Engineer: The target is a phage protein from Emmerichvirinae, possibly a single domain of it.

Target sequence: MKIKYVNYNYIPVDFHGICLIVPYKFKDGWVAMNDGGTVFAFINRPHSSLGYWLDDKPGFDTETIATVETDIPWCDTIVRVMK

Starting minibinder: SLRREVRRTFAKIRDAAVIEFLRQKKEIYRAGGKGAEEQLEQLTRDFEQEMIEIVATEREVLKLL

Co-folded model of the target and the binder:
Amino acid sequence: MKIKYVNYNYIPVDFHGICLIVPYKFKDGWVAMNDGGTVFAFINRPHSSLGYWLDDKPGFDTETIATVETDIPWCDTIVRVMK
Amino acid sequence: SLRREVRRTFAKIRDAAVIEFLRQKKEIYRAGGKGAEEQLEQLTRDFEQEMIEIVATEREVLKLL
């Protein structure tokens, strides 16, 4: 009998040089920062307006990941969780 | 600086509004039922108006500095 411990349910993401830990459910999703420095993860590719990113399609899921301070323009921050 | 703190505060207010909007939208989807589409449309219009008002309020506060 072979016993394997359950994998951790988080993925490290290189967010513009900052390592963020993202829940595994977002593995095929996206991470982006709003203009206030709050970073969210999204299941679907979010759209942007008025300084924030939003995924509000049916079945959406999103989660707050971190707050960061950076000079990167918020609108240029979107990255995929897994390349 | 006070200007930076004001901008940071309002950014957190916008983020909270987005989170609450999504929470309420999920609740309408979960509950379903008659009138859900109208409820979702009204919720979205209210959210868009709230975001506009937050931006306007921030601008007015920054003018006082």

All structures and effects on binding discussed here are inferred by computation, not measured.

In the first trial, what comes of changing the binder's Lys25 to Arg, on helix 1?

Analyst: A large predicted gain, so this becomes the template, the design that further swaps build on. Lys25 forms a salt bridge and a backbone hydrogen bond with target Asp56, whereas Arg bonds to the backbone of target Asp55 and rests against Pro58. Binder Asp15 also picks up backbone bonds to target Gly37 and Thr38, so the benefit may involve a resettling of the helix.

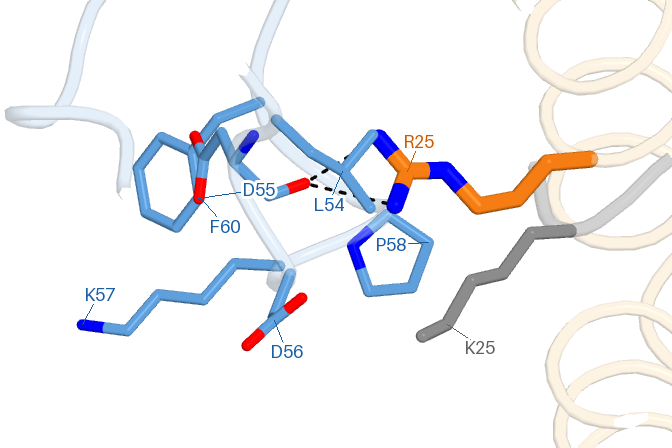
Binder Lys25 to Arg near target Asp55, Asp56 and Pro58, with the old side chain gray, the new one orange and target residues blue. Each close-up shows one of several predicted models, with close polar atoms joined by dashes; the description keeps to bonds found in a majority of the models.

Engineer: What about Val18 to Arg with Ile19 to Leu, also on helix 1?

Analyst: The pair is predicted to be strongly deleterious. In the template both residues lie against target Phe40, and Val18 also meets target Tyr52. The variant cannot be placed reliably. A long, charged side chain probably suits this aromatic patch poorly, though either swap could be responsible.

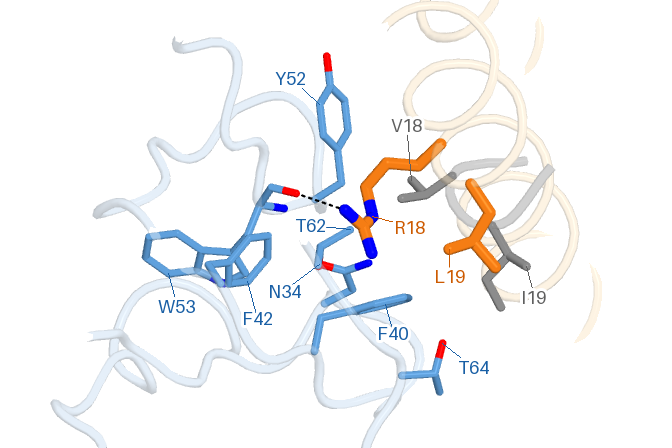
Binder Val18 to Arg and Ile19 to Leu, with target Phe40 and Tyr52.

Engineer: And Arg25 to Trp together with Tyr29 to Glu?

Analyst: That gives a large predicted loss. Trp lies against target Pro58 and Gly59 but lacks arginine's bond to the Asp55 backbone. A turn further along, binder position 29 moves from target Pro58 and Gly59 to Phe60. The missing bond or a carboxylate beside a nonpolar ring could be the cost.

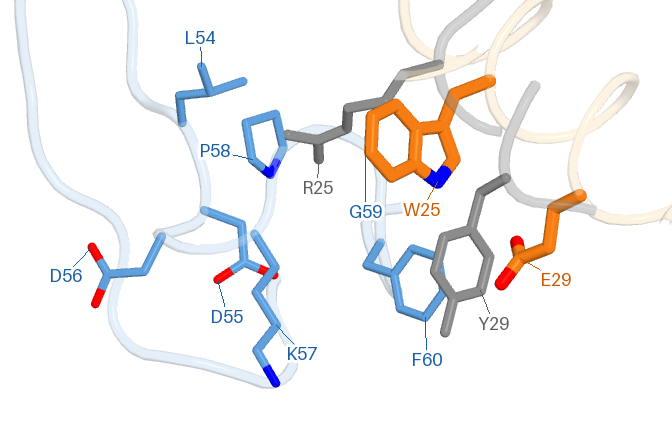
Binder Arg25 to Trp and Tyr29 to Glu, with target Asp55, Pro58, Gly59 and Phe60.

Engineer: How does Tyr29 to Met fare alongside Glu48 to Lys, on helix 2?

Analyst: The combination is predicted to be beneficial, and both swaps enter the template. Glu48 has no stable partner on the target, while Lys forms a salt bridge with target Asp56. Met29 gives up tyrosine's contacts with target Pro58 and Gly59 without finding lasting new ones. The charge reversal is a plausible cause, but this trial does not separate the swaps.

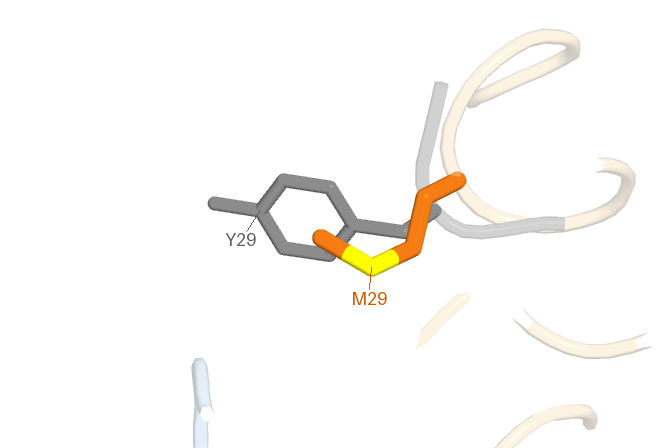
Binder Tyr29 to Met, with the old binder laid onto the new pose and no target residue near enough to draw.

Engineer: What does Lys48 to Leu do by itself?

Analyst: It brings a large predicted loss. The salt bridge to target Asp56 disappears, and Leu only grazes target Tyr52 and Leu54. Binder Lys12 also loses its bond to the backbone of target Gly36. This suggests that position 48 is better served by a positive charge than by hydrophobic bulk.

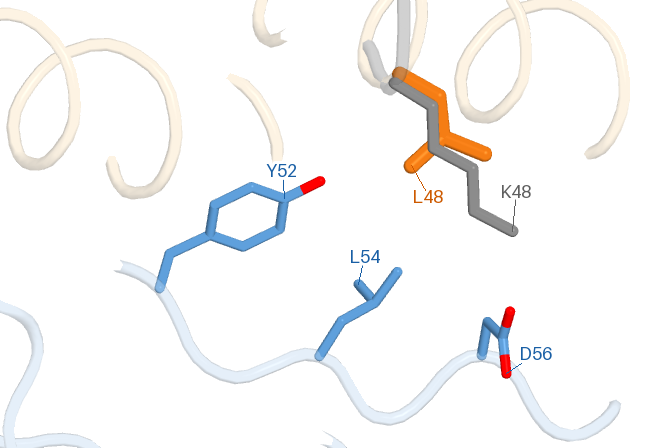
Binder Lys48 to Leu, with target Tyr52, Leu54 and Asp56.

Engineer: Staying on helix 2, what about Phe47 to Val with Met51 to Phe?

Analyst: They are predicted to be neutral, so the template stays. Phe47 sits against target Tyr52 and Leu54, while the smaller Val hardly reaches Tyr52. Phe51 keeps methionine's contact with target Tyr52 and adds target Gly51. Extra bulk at one position may offset its removal at the other.

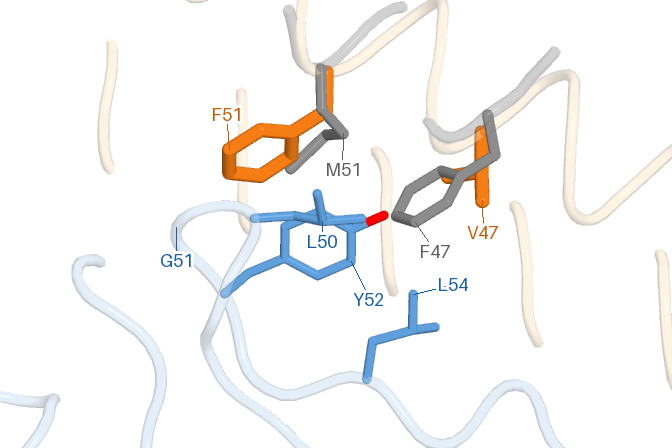
Binder Phe47 to Val and Met51 to Phe, with target Gly51, Tyr52 and Leu54.

Engineer: Back on helix 1, how about Ala11 to Phe with Lys26 to Gly?

Analyst: The predicted loss is large. In the template, Ala11 tucks against target Asp35 and Lys26 pairs with target Glu63, but the variant has no dependable pose. Phe may be too big for its spot, while Gly removes a charge and tends to weaken helices. Either could contribute.

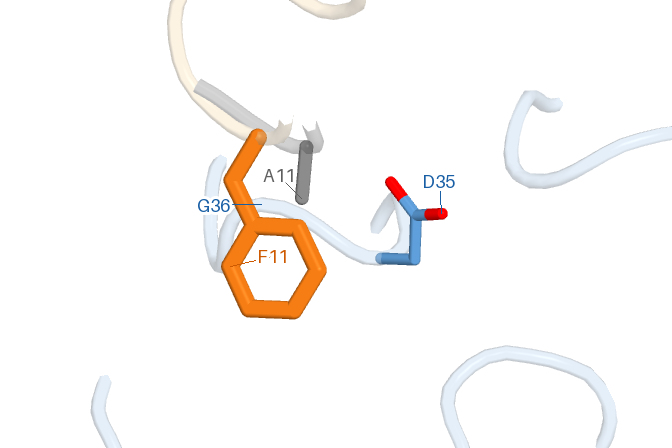
Binder Ala11 to Phe, with target Asp35 and Gly36.

Engineer: What follows from Arg14 to His plus Arg25 to Val?

Analyst: This is predicted to be highly deleterious. The template's Arg14 makes a salt bridge with target Asp35, and its Arg25 now bonds to the backbone of target Phe60. His is shorter and mostly uncharged, and Val has no side-chain donor, so both interactions may fail. The variant's placement is too uncertain to confirm that.

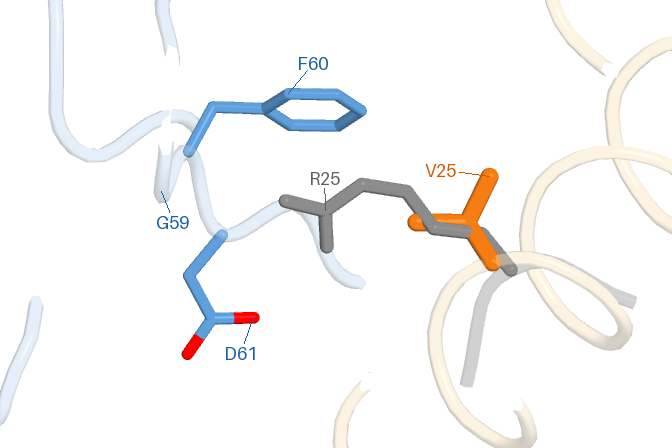
Binder Arg25 to Val, with the variant laid onto the earlier design's pose beside target Gly59, Phe60 and Asp61.

Engineer: And Leu22 to Ser alone?

Analyst: A large predicted loss. From helix 1, Leu contacts target Phe40 and Thr62, whereas Ser only brushes Thr62. New polar contacts elsewhere, including a salt bridge from binder Arg25 to target Asp61, do not compensate. Ser may be too short to fill this space.

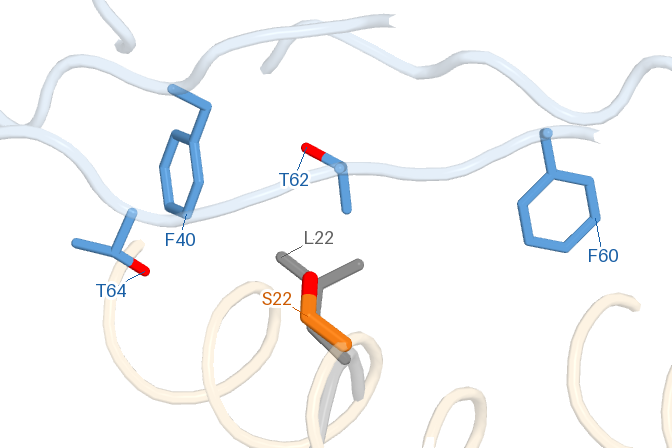
Binder Leu22 to Ser, with target Phe40 and Thr62.

Engineer: What happens with Lys12 to Arg and Asp15 to Asn, both on helix 1?

Analyst: Together they are predicted to be strongly deleterious. Asp15 hydrogen-bonds to the target backbone at Gly36, Gly37 and Thr38, and to the Thr38 side chain. Of those bonds, Asn keeps only the last. Arg12 loses lysine's bond to target Gly36. A carboxylate is well suited to accepting bonds from backbone amides, which may explain part of the loss.

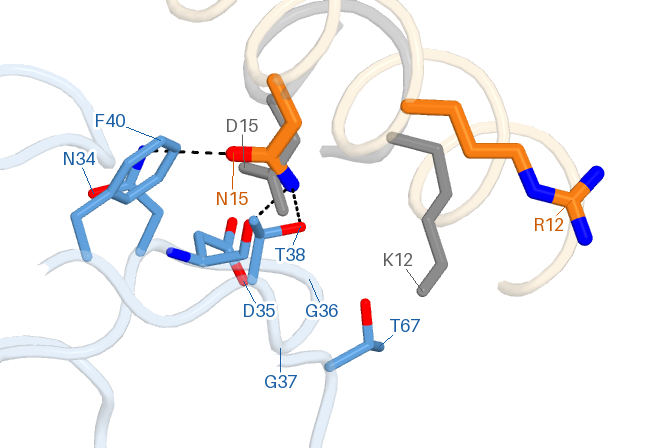
Binder Lys12 to Arg and Asp15 to Asn, with target Gly36, Gly37 and Thr38.

Engineer: How about Asp15 to Thr with Arg25 to Phe?

Analyst: Again there is a large predicted loss. Thr touches target Thr38 without any of aspartate's hydrogen bonds, and Phe leans on target Phe60 instead of bonding to its backbone. Binder Lys12 also lets go of target Gly36. Simple packing seems a poor substitute in this combination.

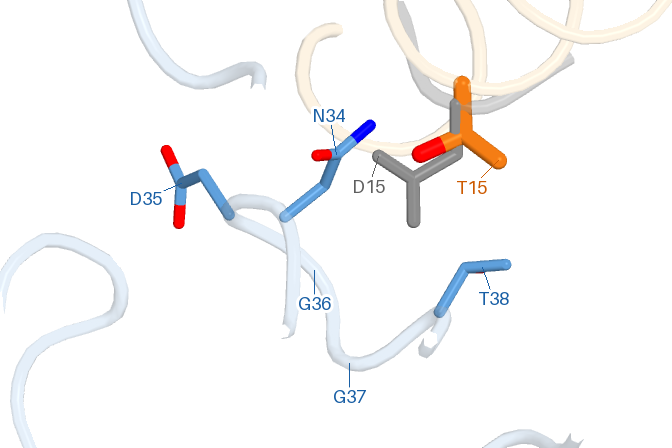
Binder Asp15 to Thr, with target Gly36, Gly37 and Thr38.

Engineer: At the same positions, what about Asp15 to Glu with Arg25 to Ala?

Analyst: That pair is predicted to be neutral and is not carried forward. Glu bonds to target Thr38 but loses aspartate's backbone bonds. Ala25 trades arginine's bond for packing against target Phe60, which binder Met29 now touches too. Those backbone bonds therefore look dispensable in this setting. Keeping the negative charge at position 15 may help, though the paired swaps leave that open.

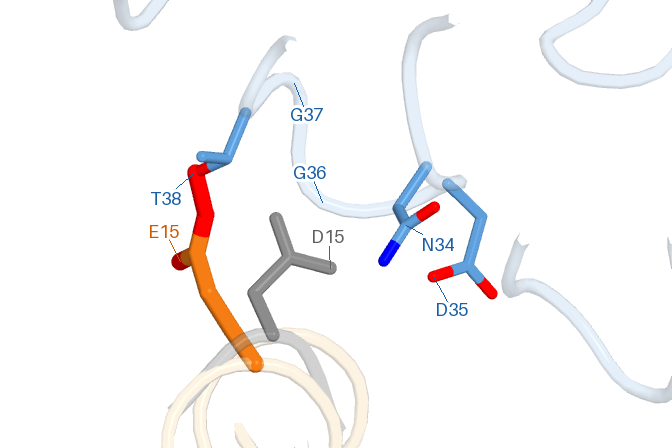
Binder Asp15 to Glu, with target Gly36, Gly37 and Thr38.

Engineer: What does Lys12 to Arg do when paired with Val18 to Leu?

Analyst: The result is a large predicted loss. Arg12 again lacks the bond to target Gly36, and Leu18 keeps valine's contact with target Phe40 but not Tyr52. Binder Asp15 loses its backbone bonds to target Gly36 and Gly37 while gaining a bond to Asn34. Either larger side chain might nudge the helix out of position.

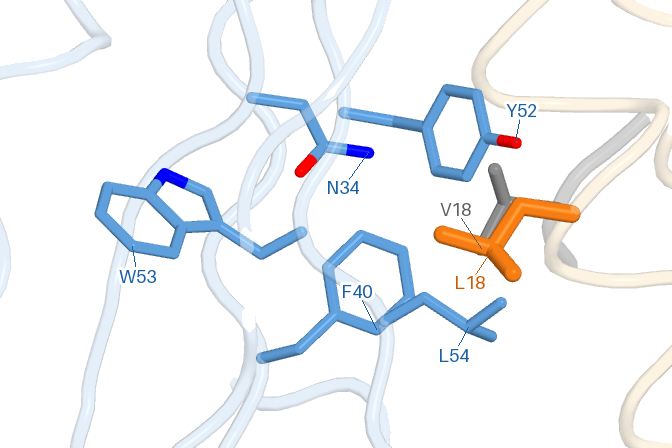
Binder Val18 to Leu, with target Phe40 and Tyr52.

Engineer: And Leu22 to Asn with Ile52 to Glu?

Analyst: A predicted gain, and both swaps join the template. Asn keeps leucine's contact with target Thr62 but not Phe40. On helix 2, position 52 only skims target Leu50 before and after. Binder Lys26 adds a salt bridge to target Asp61, plus packing and a backbone bond with Thr62, while binder Arg25 loses its bond to target Phe60.

Since Asn and Ser both give up target Phe40, staying against Thr62 may be what distinguishes them. Still, neither swap here can be credited alone.

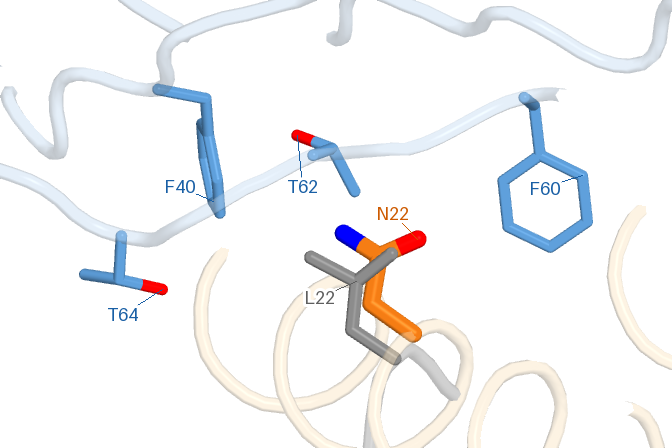
Binder Leu22 to Asn, with target Phe40 and Thr62.

Engineer: What about Glu53 to Asp, on helix 2?

Analyst: It is predicted to be neutral, and the template keeps Glu. Neither residue has a persistent contact with the target, so shortening the side chain while keeping its charge probably changes little.

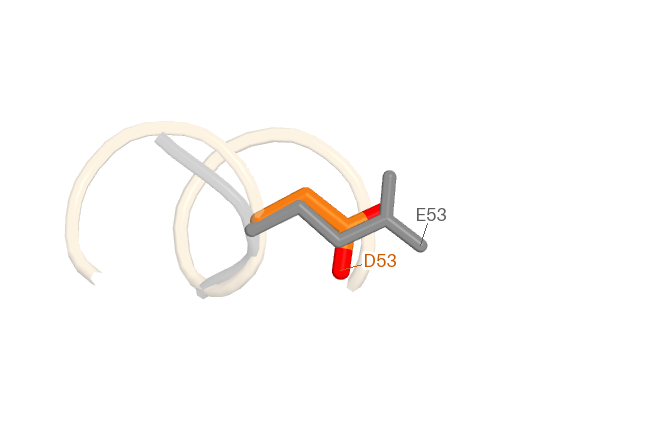
Binder Glu53 to Asp, with no target residue close enough to show.

Engineer: How do Phe21 to Tyr and Arg25 to Met fare on helix 1?

Analyst: They are predicted to be markedly deleterious. Tyr lies against target Leu54 just as Phe does. In this template Arg25 touches target Phe60 and bonds to the Asp55 backbone, and Met keeps only the packing. Binder Lys26 also stops packing against target Thr62. The lost bond may matter, but Ala was tolerated at position 25 in another pairing, so tyrosine's added hydroxyl could also be at fault.

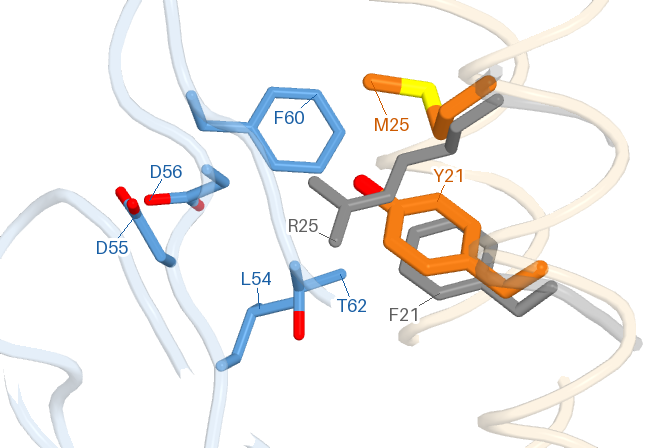
Binder Phe21 to Tyr and Arg25 to Met, with target Leu54, Asp55 and Phe60.

Engineer: Which design comes out best overall?

Analyst: The template carrying Leu22 to Asn, Lys25 to Arg, Tyr29 to Met, Glu48 to Lys and Ile52 to Glu. It shows a large predicted gain over the start, and its interface is modelled with confidence.

Final sequence: SLRREVRRTFAKIRDAAVIEFNRQRKEIMRAGGKGAEEQLEQLTRDFKQEMEEIVATEREVLKLL

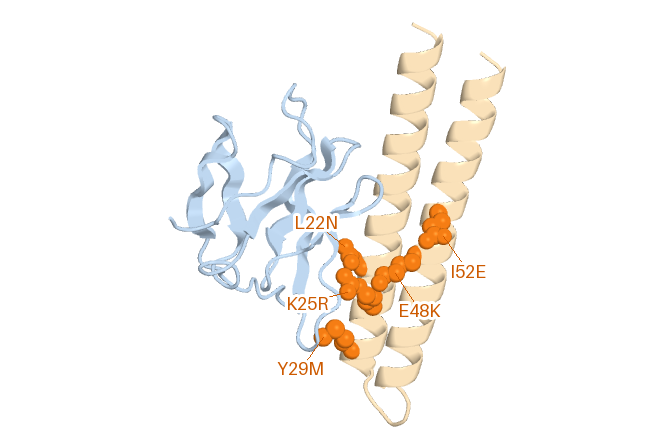
The final complex, with the target pale blue, the binder pale orange and side chains that differ from the start as orange spheres.

Engineer: So what does this target want from a binder?

Analyst: The predictions favor a hydrophobic center flanked by polar contacts. In the center, binder Val18, Ile19, Phe21, Phe47 and Met51 cover target Phe40, Tyr52 and Leu54, with some room to redistribute bulk between positions 47 and 51.

On one flank, along target Asp35 to Thr38, they favor a small binder residue at 11, Lys at 12, Arg at 14 and an acidic side chain at 15. On the other, they favor positive charges facing the target's acids: binder Lys48 for Asp56, and binder Lys26 for Asp61 and Glu63. Binder position 25 does better with Arg than with Lys, and position 22 appears to need enough length to rest against target Thr62.

The clearest swaps to avoid are Lys48 to Leu and Leu22 to Ser, each a large predicted loss on its own. Less certainly, because the swaps come in pairs, the predictions also disfavor larger residues at 11 or 18, Arg at 12, an uncharged residue at 15, and hydrophobic side chains bigger than Ala at 25.